# Reading a Nanobody Interface on Gamma-Glutamylcyclotransferase

The target is gamma-glutamylcyclotransferase from Sphingomonadales, possibly a single domain of it.

Target sequence: MTDTLLFACGTLTLEKVHVALFGRVLDYEEDALPGYTARTVLLEDQEILSTTGSATHLSMVPSDAPGAAVQGRVMHLTEAELTRMDPHQSEHHRRTRVTLASGREAWAYLGG

Starting nanobody, the first template, numbered sequentially along the chain: EVQLVESGGGLVQAGGSLRLSCVASGIILSEVSTAWYRQPPGNERDWVATIVLEYTFYADSVKGRFTVSRDNAKNTLYLQMNSLEPEDTATYYCWDNENDIWGQGTLVTVSS

Predicted structure:
């Protein structure tokens, strides 16, 4: 069942990334993550670079600005699919439970 | 290039109302998180309100008196300020969280 929620912005929301990793496009809704900001970082993973054609991606990091929020997508996937995504994250990102602006709880890969 | 331009500031008596505008170019406001901040004379910038998607968030000091909104057709962010108090005197800035871009500010002076 696709009852696991993953919130992301940037490259992880791209259909071609979903097809490359899962063989399907994930269903999603728009949502936001309060307390974080997105910043552009250099891409460390050559496999993601070859899929996206982009040398940069967005990393969500804690923000000192109290009103900060990141707009993104909450995607529906299986636990197995989520586990398969873990190796594609840099060592500086950890899978973390977050509460979204909608009030829903989801996983996210966070920097910092 | 991303630019944010605030307007609508001025002198107003306590208890009055003002509407601030922030016109954006180089980004689409409906696709990013944006916020209003204010800087009272001689003080640090304080967060006022954030809008992301359909969600709005307010600092406690303005909740119930201020309303943030967005007109997507005009790519414009608004701050409706009601029941103004002298402590609301400040330069008001709009902020694009994703690009970390600030407007030049618009001065609001609330006289007693």
């Amino acid at each position: 069942m696709t009852d696991t929620l993953l919130f992301a912005c940037g490259t992880l929301t791209l259909e071609k990334v979903h097809v490359a990793l899962f063989g399907r496009v994930l269903d999603y809704e728009e949502d936001a993550l309060p307390g974080y900001t997105a910043r552009t970082v250099l891409l460390e993973d050559q496999e993601i670079l070859s899929t996206t054609g982009s040398a940069t991606h967005l990393s969500m990091v804690p923000s000192d600005a109290p009103g900060a929020a990141v707009q993104g997508r909450v995607m529906h996937l299986t636990e197995a699919e989520l586990t398969r995504m873990d190796p594609h994250q840099s060592e500086h990102h950890r899978r973390t439970r977050v509460t979204l602006a909608s009030g829903r709880e989801a996983w996210a890969y966070l920097g910092g | 290039e991303v630019q944010l331009v605030e307007s609508g500031g001025g002198l107003v008596q306590a208890g009055g109302s003002l509407r601030l505008s922030c016109v954006a170019s180089g980004i689409i406001l409906s696709e990013v998180s944006t916020a209003w901040y204010r800087q009272p004379p001689g003080n640090e910038r304080d967060w006022v309100a954030t809008i992301v998607l359909e969600y709005t968030f307010y600092a406690d000091s303005v909740k119930g008196r201020f309303t943030v909104s967005r007109d997507n057709a005009k790519n414009t962010l608004y701050l409706q300020m009601n029941s103004l108090e002298p402590e609301d005197t400040a330069t008001y800035y709009c902020w694009d969280n994703e690009n970390d871009i600030w407007g030049q500010g618009t001065l609001v002076t609330v006289s007693s």

Nothing here was measured in a laboratory: the structures are computed, and each effect is called from a structure prediction model's own scoring of the interface.

## E31G + Y55F

This variant changes E31 in CDR1 to glycine and Y55 in CDR2 to phenylalanine. Predicted affinity stays about level, so the template is kept. E31 only grazes the target's Q71, and G31 does the same. Y55 lies against the target's A101 and S102, and F55 keeps both contacts. The tyrosine's hydroxyl makes no listed hydrogen bond here, which may be why phenylalanine can stand in for it. Elsewhere, the binder's Y37 gains a hydrogen bond to the backbone of the target's G67.

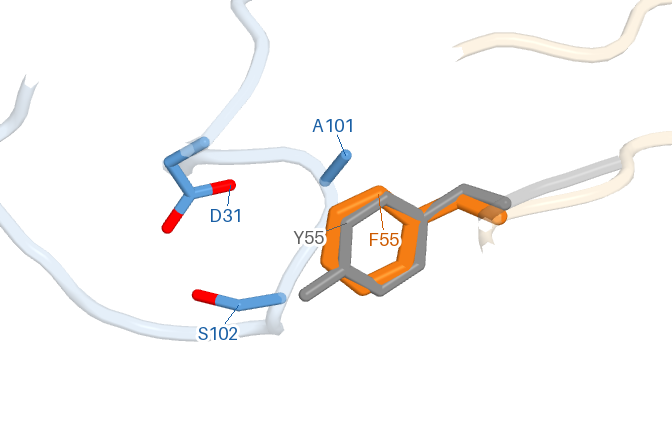
Close-up of Y55F near the target's D31, A101 and S102, with the old side chain in gray, the new one in orange and the target's residues in blue. Here and below, any dashes link polar atoms that lie close in one sampled model; the text follows the consensus of the predictions, so the two can differ.

## V32Q + L53R

Here V32 in CDR1 becomes glutamine and L53 in CDR2 becomes arginine. Computed binding drops sharply, and the template stands. In the template, V32 makes a hydrogen bond to the target's Q71 through its own backbone, while L53 rests on the target's E30, D31 and Q71. The variant's pose is too uncertain to read new contacts from. Arginine's charge might have been expected to suit the acidic E30 and D31, yet the prediction shows no such benefit, and the two substitutions can't be separated.

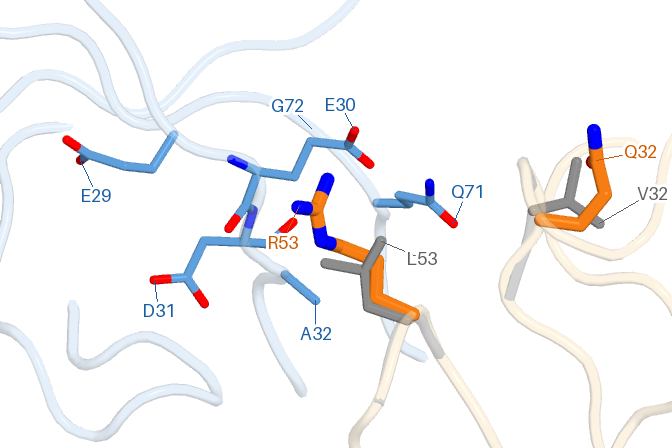
Close-up of V32Q and L53R, with the variant laid onto the template's pose, near the target's E30, D31, A32 and Q71.

## N97Y + E98Q

Two neighbours in CDR3 change: N97 to tyrosine and E98 to glutamine. The modelled interface neither improves nor deteriorates noticeably, and the template remains. N97 touches the target's A68 and its side chain bonds to the backbone of A69. Y97 trades these for contact with A65, G67 and A68 and hydrogen bonds to the backbone of P66 and G67. Position 98 shifts from a faint touch on the target's L58 to one on A38. A large aromatic side chain plausibly reaches more of this loop, but the wider contact brings no predicted gain here.

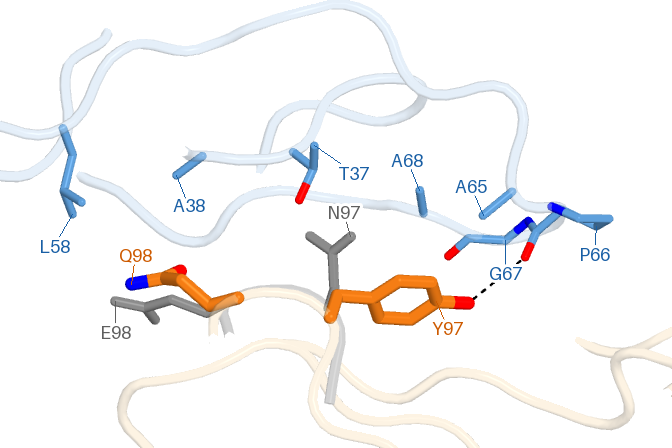
Close-up of N97Y and E98Q near the target's A38, A65, P66, G67 and A68.

## T50R + N97V

T50 in CDR2 becomes arginine, and N97 in CDR3 becomes valine. The variant is expected to bind far more weakly, so it is set aside. T50 sits against the target's G67 and its side chain bonds to that residue's backbone; N97 bonds to the backbone of A69. The model doesn't settle on a placement for the variant. Valine's side chain can't form hydrogen bonds, so the A69 bond can't survive in its old form, though the much larger, charged R50 may matter as much.

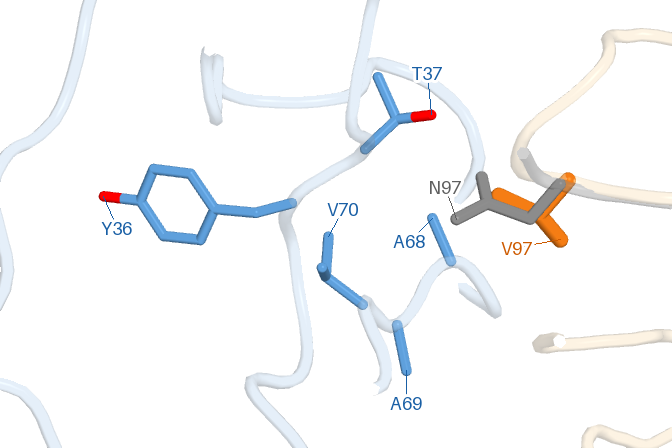
Close-up of N97V, with the variant laid onto the template's pose, near the target's T37, A68 and A69.

## E31T + N97Y

The CDR1 residue E31 becomes threonine while N97 in CDR3 becomes tyrosine. Predicted binding is essentially unchanged, and the template carries on. T31 grazes the target's Q71 just as E31 did. Y97 again leaves A69, now touching G67 and A68 and bonding to the backbone of P66 and G67. Meanwhile V32 loses its backbone hydrogen bond to Q71. The new tyrosine contacts may simply be offset by that loss.

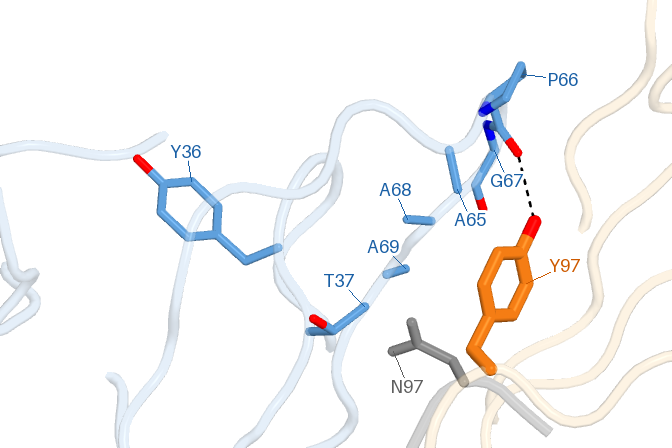
Close-up of N97Y near the target's A65, P66, G67, A68 and A69.

## S33F + Y55Q + N97G

One residue changes in each CDR: S33 to phenylalanine, Y55 to glutamine and N97 to glycine. The modelled interface deteriorates badly, leaving the template in place. S33 is a small residue that touches the target's A69 and bonds to its backbone, Y55 covers A101 and S102, and N97 also bonds to A69. No trustworthy contacts can be read for the variant. Bulk arrives at 33 while side chain is lost at 97, a plausible mismatch, but the share of each substitution is unknown.

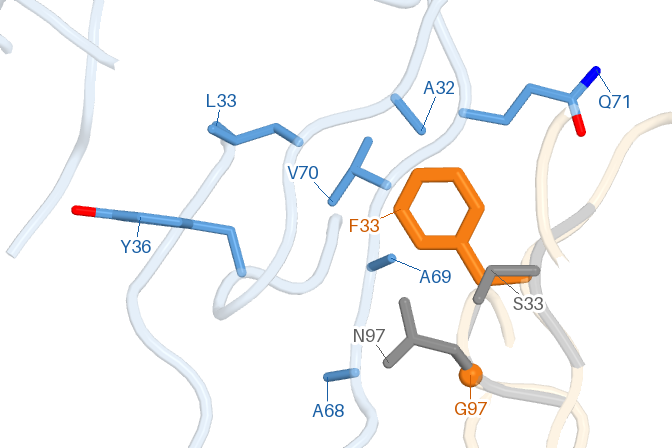
Close-up of S33F and N97G, with the variant laid onto the template's pose, near the target's A68, A69 and Q71.

## V52G + L53I + F57Y

All three substitutions fall in CDR2: V52 to glycine, L53 to isoleucine and F57 to tyrosine. Computed binding goes down steeply, and the template is retained. V52 touches the target's A32 and Q71, L53 lies on E30, D31 and Q71, and F57 meets A101. The variant's position on the target is unclear. Glycine has no side chain with which to replace valine's nonpolar contacts, which could account for part of the fall.

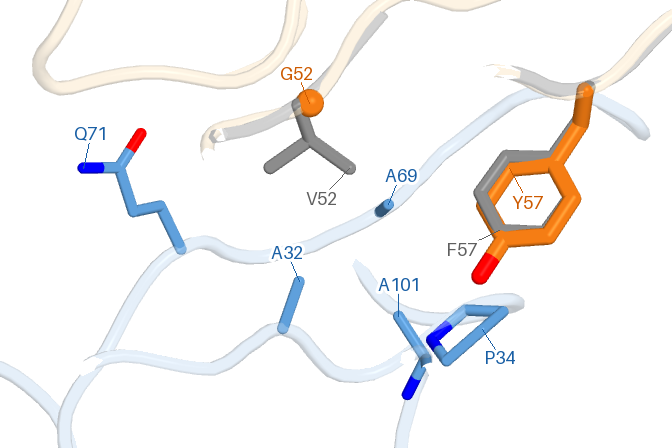
Close-up of V52G and F57Y, with the variant laid onto the template's pose, near the target's A32, Q71 and A101.

## S33A + L53S + Y55F

S33 in CDR1 becomes alanine, while L53 and Y55 in CDR2 become serine and phenylalanine. Predicted affinity falls, so the template doesn't change. Alanine can't make the side-chain hydrogen bond that S33 forms to the backbone of the target's A69, and serine is smaller than the leucine lying on E30, D31 and Q71. Those losses may contribute, but the variant's pose is uncertain. Y55F alongside E31G left the prediction level, which makes it a less obvious suspect.

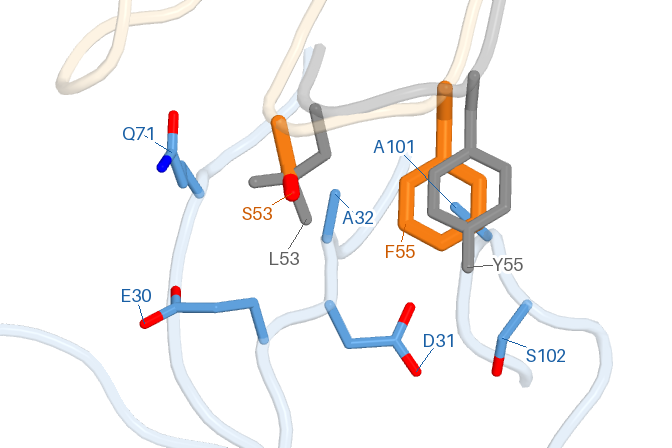
Close-up of L53S and Y55F near the target's E30, D31, Q71, A101 and S102.

## S33F + L53S + W95F

This variant puts phenylalanine at 33 in CDR1, serine at 53 in CDR2 and phenylalanine at 95 in CDR3. Its predicted binding is much weaker, and the template holds. S33 and L53 have the contacts already described; W95 rests against the target's A65 and A68. As with the earlier S33F variant, no dependable pose emerges. Phenylalanine is much bulkier than serine, so crowding near A69 is one possible reason, though not one the contacts can confirm.

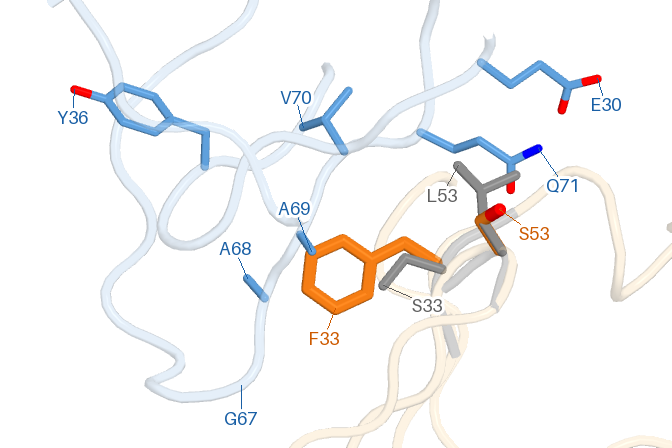
Close-up of S33F and L53S, with the variant laid onto the template's pose, near the target's E30, A69 and Q71.

## L53G + N97Y

L53 in CDR2 becomes glycine, and N97 in CDR3 becomes tyrosine. The modelled interface improves clearly, and this variant becomes the template. G53 gives up leucine's contacts with the target's E30 and D31, keeping only a light touch on Q71. Y97 reaches T37, A65, G67 and A68 and bonds to the backbone of P66. Y55 now also touches D31, and E98 meets A38, although V32 loses its backbone bond to Q71. N97Y came without a gain in two earlier pairings, so the smaller residue at 53 may help, but no variant tests it alone.

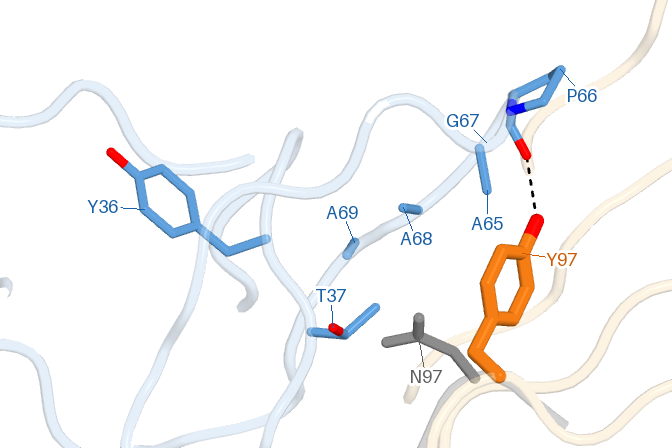
Close-up of N97Y near the target's T37, A65, P66, G67 and A68.

## E31T + Y55F + E98Q

From the new template, E31 in CDR1 becomes threonine, Y55 in CDR2 phenylalanine and E98 in CDR3 glutamine. Predicted affinity rises plainly, and all three substitutions are carried forward. T31 still only skims the target's Q71. Y55 had bonded to D31 and touched D31, A101 and S102; F55 loses the bond but adds contact with A32. Q98 stays against A38, now without glutamate's negative charge. The nonpolar fit of phenylalanine beside A32 may help, yet the gain belongs to the set.

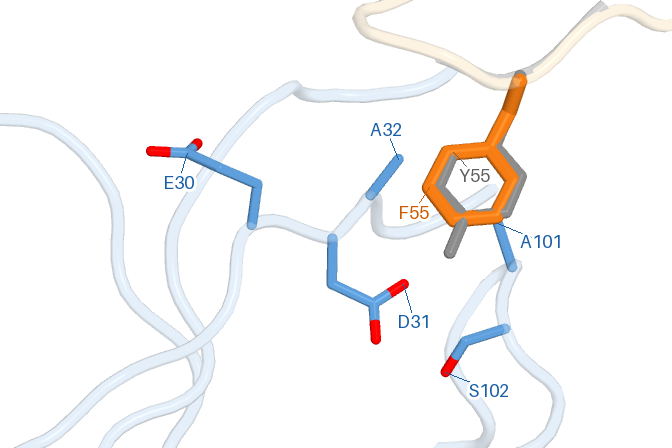
Close-up of Y55F near the target's D31, A32, A101 and S102.

## G53L + F55Y + Q98D

In CDR2, G53 returns to leucine and F55 to tyrosine; in CDR3, Q98 becomes aspartate. Computed binding falls a long way, so the template is unchanged. L53 regains contact with the target's E30, D31 and Q71, but Y55 loses D31 and A32, V52 loses A69, and D98 only lightly touches T37, A38 and R39. Y97 does gain a hydrogen bond to the backbone of G67. Restoring leucine's contacts evidently doesn't rescue the variant, perhaps because its bulk disturbs neighbouring ones.

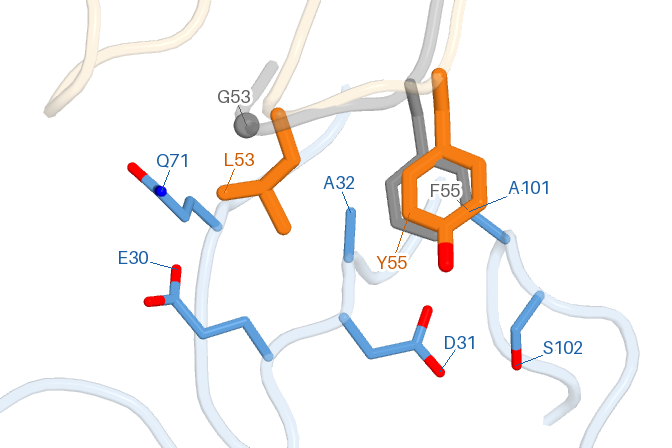
Close-up of G53L and F55Y near the target's E30, D31, A32, Q71, A101 and S102.

## T31K + S33A + N99R

T31 and S33 in CDR1 become lysine and alanine, and N99 in CDR3 becomes arginine. Predicted binding is far weaker, and the template survives. T31 grazes the target's Q71, S33 bonds to the backbone of A69, and N99 has no steady contact. The variant can't be placed reliably. Alanine removes the side-chain bond, while two long, positively charged residues arrive; either change might matter, and the contacts don't decide between them.

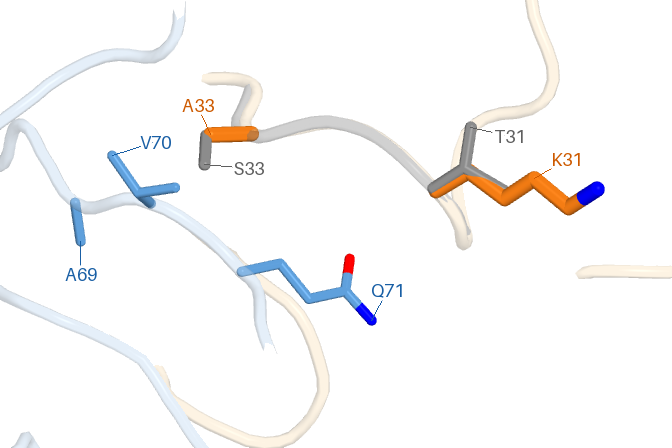
Close-up of T31K and S33A, with the variant laid onto the template's pose, near the target's A69, V70 and Q71.

## Y97N + Q98F

In CDR3, Y97 goes back to asparagine and Q98 becomes phenylalanine. The modelled interface deteriorates severely, so the template continues. Y97 covers the target's A65, G67 and A68 and bonds to the backbone of P66. N97 keeps A68 and bonds to T37, but loses the rest. F98 touches A38 and adds L58, while F55 loses A32. The smaller asparagine probably can't span the same loop, and the extra aromatic contact at 98 doesn't make up for it.

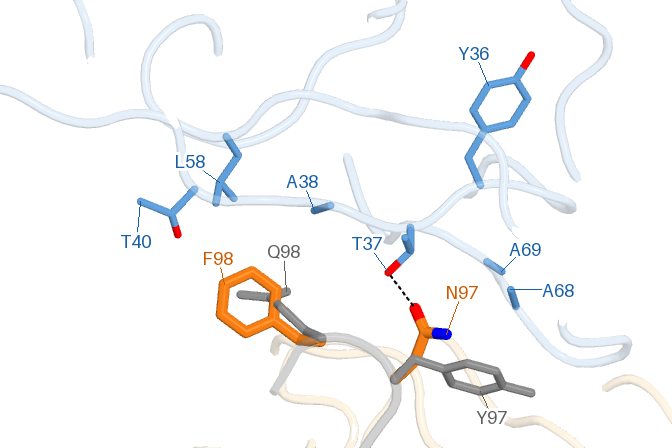
Close-up of Y97N and Q98F near the target's T37, A38, L58 and A68.

## S33A + E54K + W95Y

S33 in CDR1 becomes alanine, E54 in CDR2 lysine and W95 in CDR3 tyrosine. This combination is expected to enhance affinity by a clear margin, and it becomes the template. On paper the direct contacts shrink: A33 loses the bond to the target's A69 backbone, K54 touches nothing steadily, as before, and Y95 gives up A65. However, Y37 gains a hydrogen bond to the backbone of P66, and Y97 gains one to that of G67. Those bonds may compensate, but why these substitutions bring them is not evident.

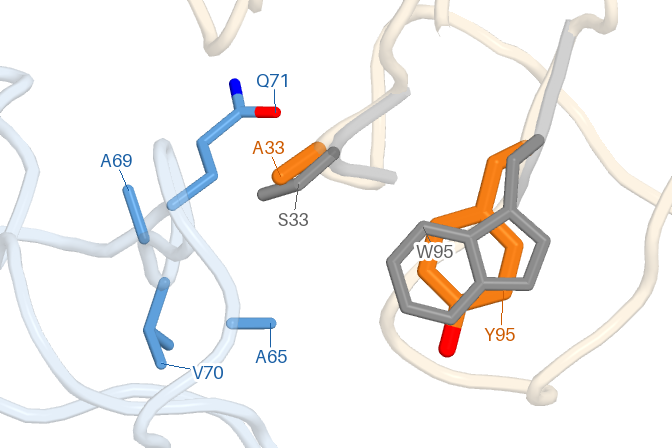
Close-up of S33A and W95Y near the target's A65, A69 and Q71.

## F55Y + Y95W + Y97F

F55 in CDR2 returns to tyrosine, Y95 in CDR3 returns to tryptophan, and Y97 in CDR3 becomes phenylalanine. Predicted affinity declines, and the template stays. Y55 loses the target's A32, and position 95 has no steady contact either way. F97 keeps T37, G67 and A68 but loses A65, the backbone bond to R39 and the side-chain bonds to the backbone of P66 and G67. Phenylalanine has no hydroxyl to make those side-chain bonds, a likely contributor.

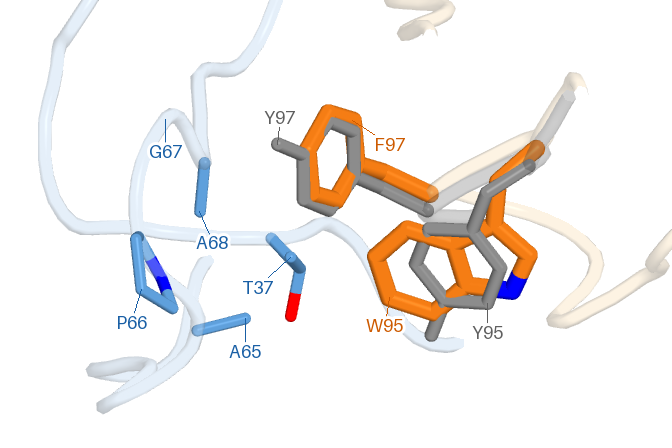
Close-up of Y95W and Y97F near the target's T37, A65, P66, G67 and A68.

## F55I + Y97P

Both substitutions replace an aromatic residue: F55 in CDR2 with isoleucine and Y97 in CDR3 with proline. Computed binding collapses, and the template is kept. F55 spans the target's D31, A32, A101 and S102, while Y97 is the richest contact point in CDR3. No reliable pose remains to compare. Neither replacement has an aromatic ring, and proline also lacks tyrosine's hydroxyl, so lost contact at both sites is a reasonable inference.

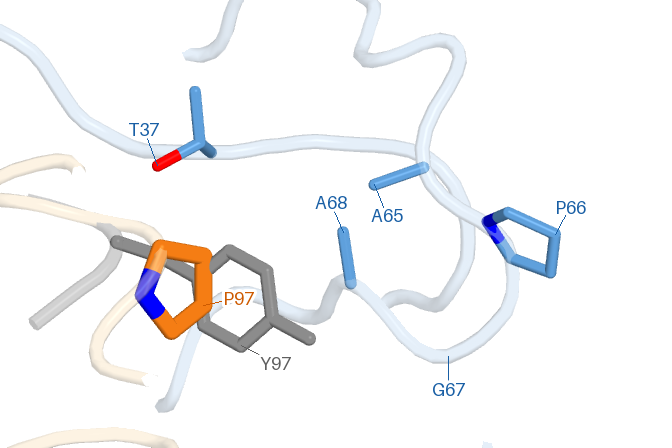
Close-up of Y97P near the target's T37, A65, P66, G67 and A68.

## V32W + G53A + F55Y

V32 in CDR1 becomes tryptophan; in CDR2, G53 becomes alanine and F55 tyrosine. The variant is predicted to bind much less strongly, so the template isn't replaced. W32 swaps a slight touch on the target's Q71 for contact with L58. A53 gains both contact and a backbone hydrogen bond with Q71, while Y55 again loses A32. The gains look favourable on their own, so the listed contacts don't explain the size of the fall; tryptophan's bulk is one possible cause.

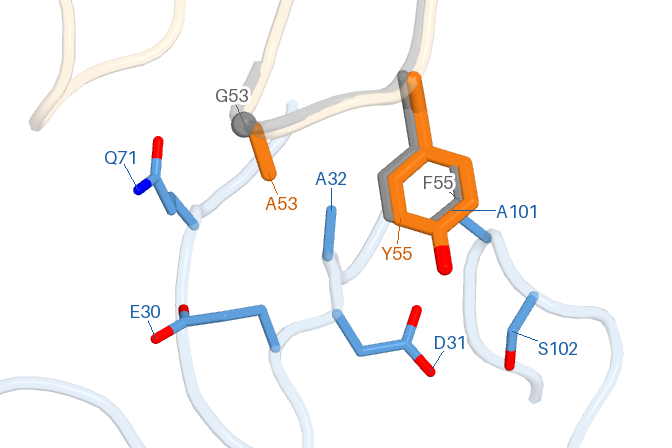
Close-up of G53A and F55Y near the target's D31, A32, Q71, A101 and S102.

## G53P + F55Y

In CDR2, G53 becomes proline and F55 becomes tyrosine. Predicted binding is weaker, and the template is left as it was. P53 rests on the target's Q71, K54 reaches E30 and F57 meets A101. Against these gains, S30 loses its backbone bond to Q71, V52 loses A69, Y97 loses A65 and Y55 loses A32. Proline is more rigid than glycine, which may upset the surrounding fit.

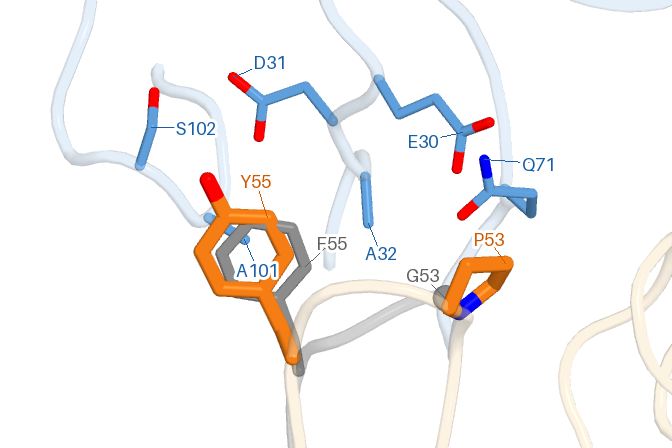
Close-up of G53P and F55Y near the target's E30, D31, A32, Q71, A101 and S102.

## The best design

The S33A + E54K + W95Y variant finishes as the overall best, with predicted affinity far above the start and moderate confidence in its interface.

Final sequence: EVQLVESGGGLVQAGGSLRLSCVASGIILSTVATAWYRQPPGNERDWVATIVGKFTFYADSVKGRFTVSRDNAKNTLYLQMNSLEPEDTATYYCYDYQNDIWGQGTLVTVSS

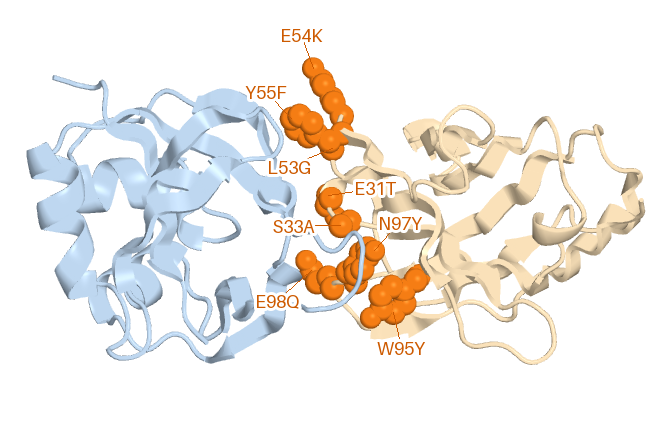
The whole final complex, with the target in pale blue, the binder in pale orange and the side chains that differ from the start as orange spheres.

## What this target wants from a binder

The predictions favor a tyrosine at 97, where the ring covers the target's T37, A65, G67 and A68 and the side chain bonds to the backbone of P66 and G67. Asparagine, phenylalanine and proline all accompany losses once tyrosine is in place. Tyrosine alone may not suffice, since two early variants carrying it stayed level.

Position 55 needs an aromatic residue against D31, A32, A101 and S102. Phenylalanine and tyrosine look interchangeable at first, but every later return to tyrosine loses A32 and accompanies a decline. Beside it, glycine at 53 looks best: leucine, alanine and proline each coincide with weaker predictions there, despite touching more of the target. None of these swaps was tested alone.

Small residues suit position 33. Phenylalanine appears only in steep falls, while alanine appears in both gains and losses, so its value depends on its company. Glutamine serves well at 98 beside A38; aspartate and phenylalanine there both accompany large drops. The unchanged T50 and V52 support the G67 and the A32, A69 and Q71 contacts respectively, and variants altering them fare badly.

The sensible cautions are bulk at 33, lost aromatic rings at 55 and 97, and faith in contact number alone. Positions 54 and 95 make no steady contact in the final design, so their part in its predicted gain remains unexplained.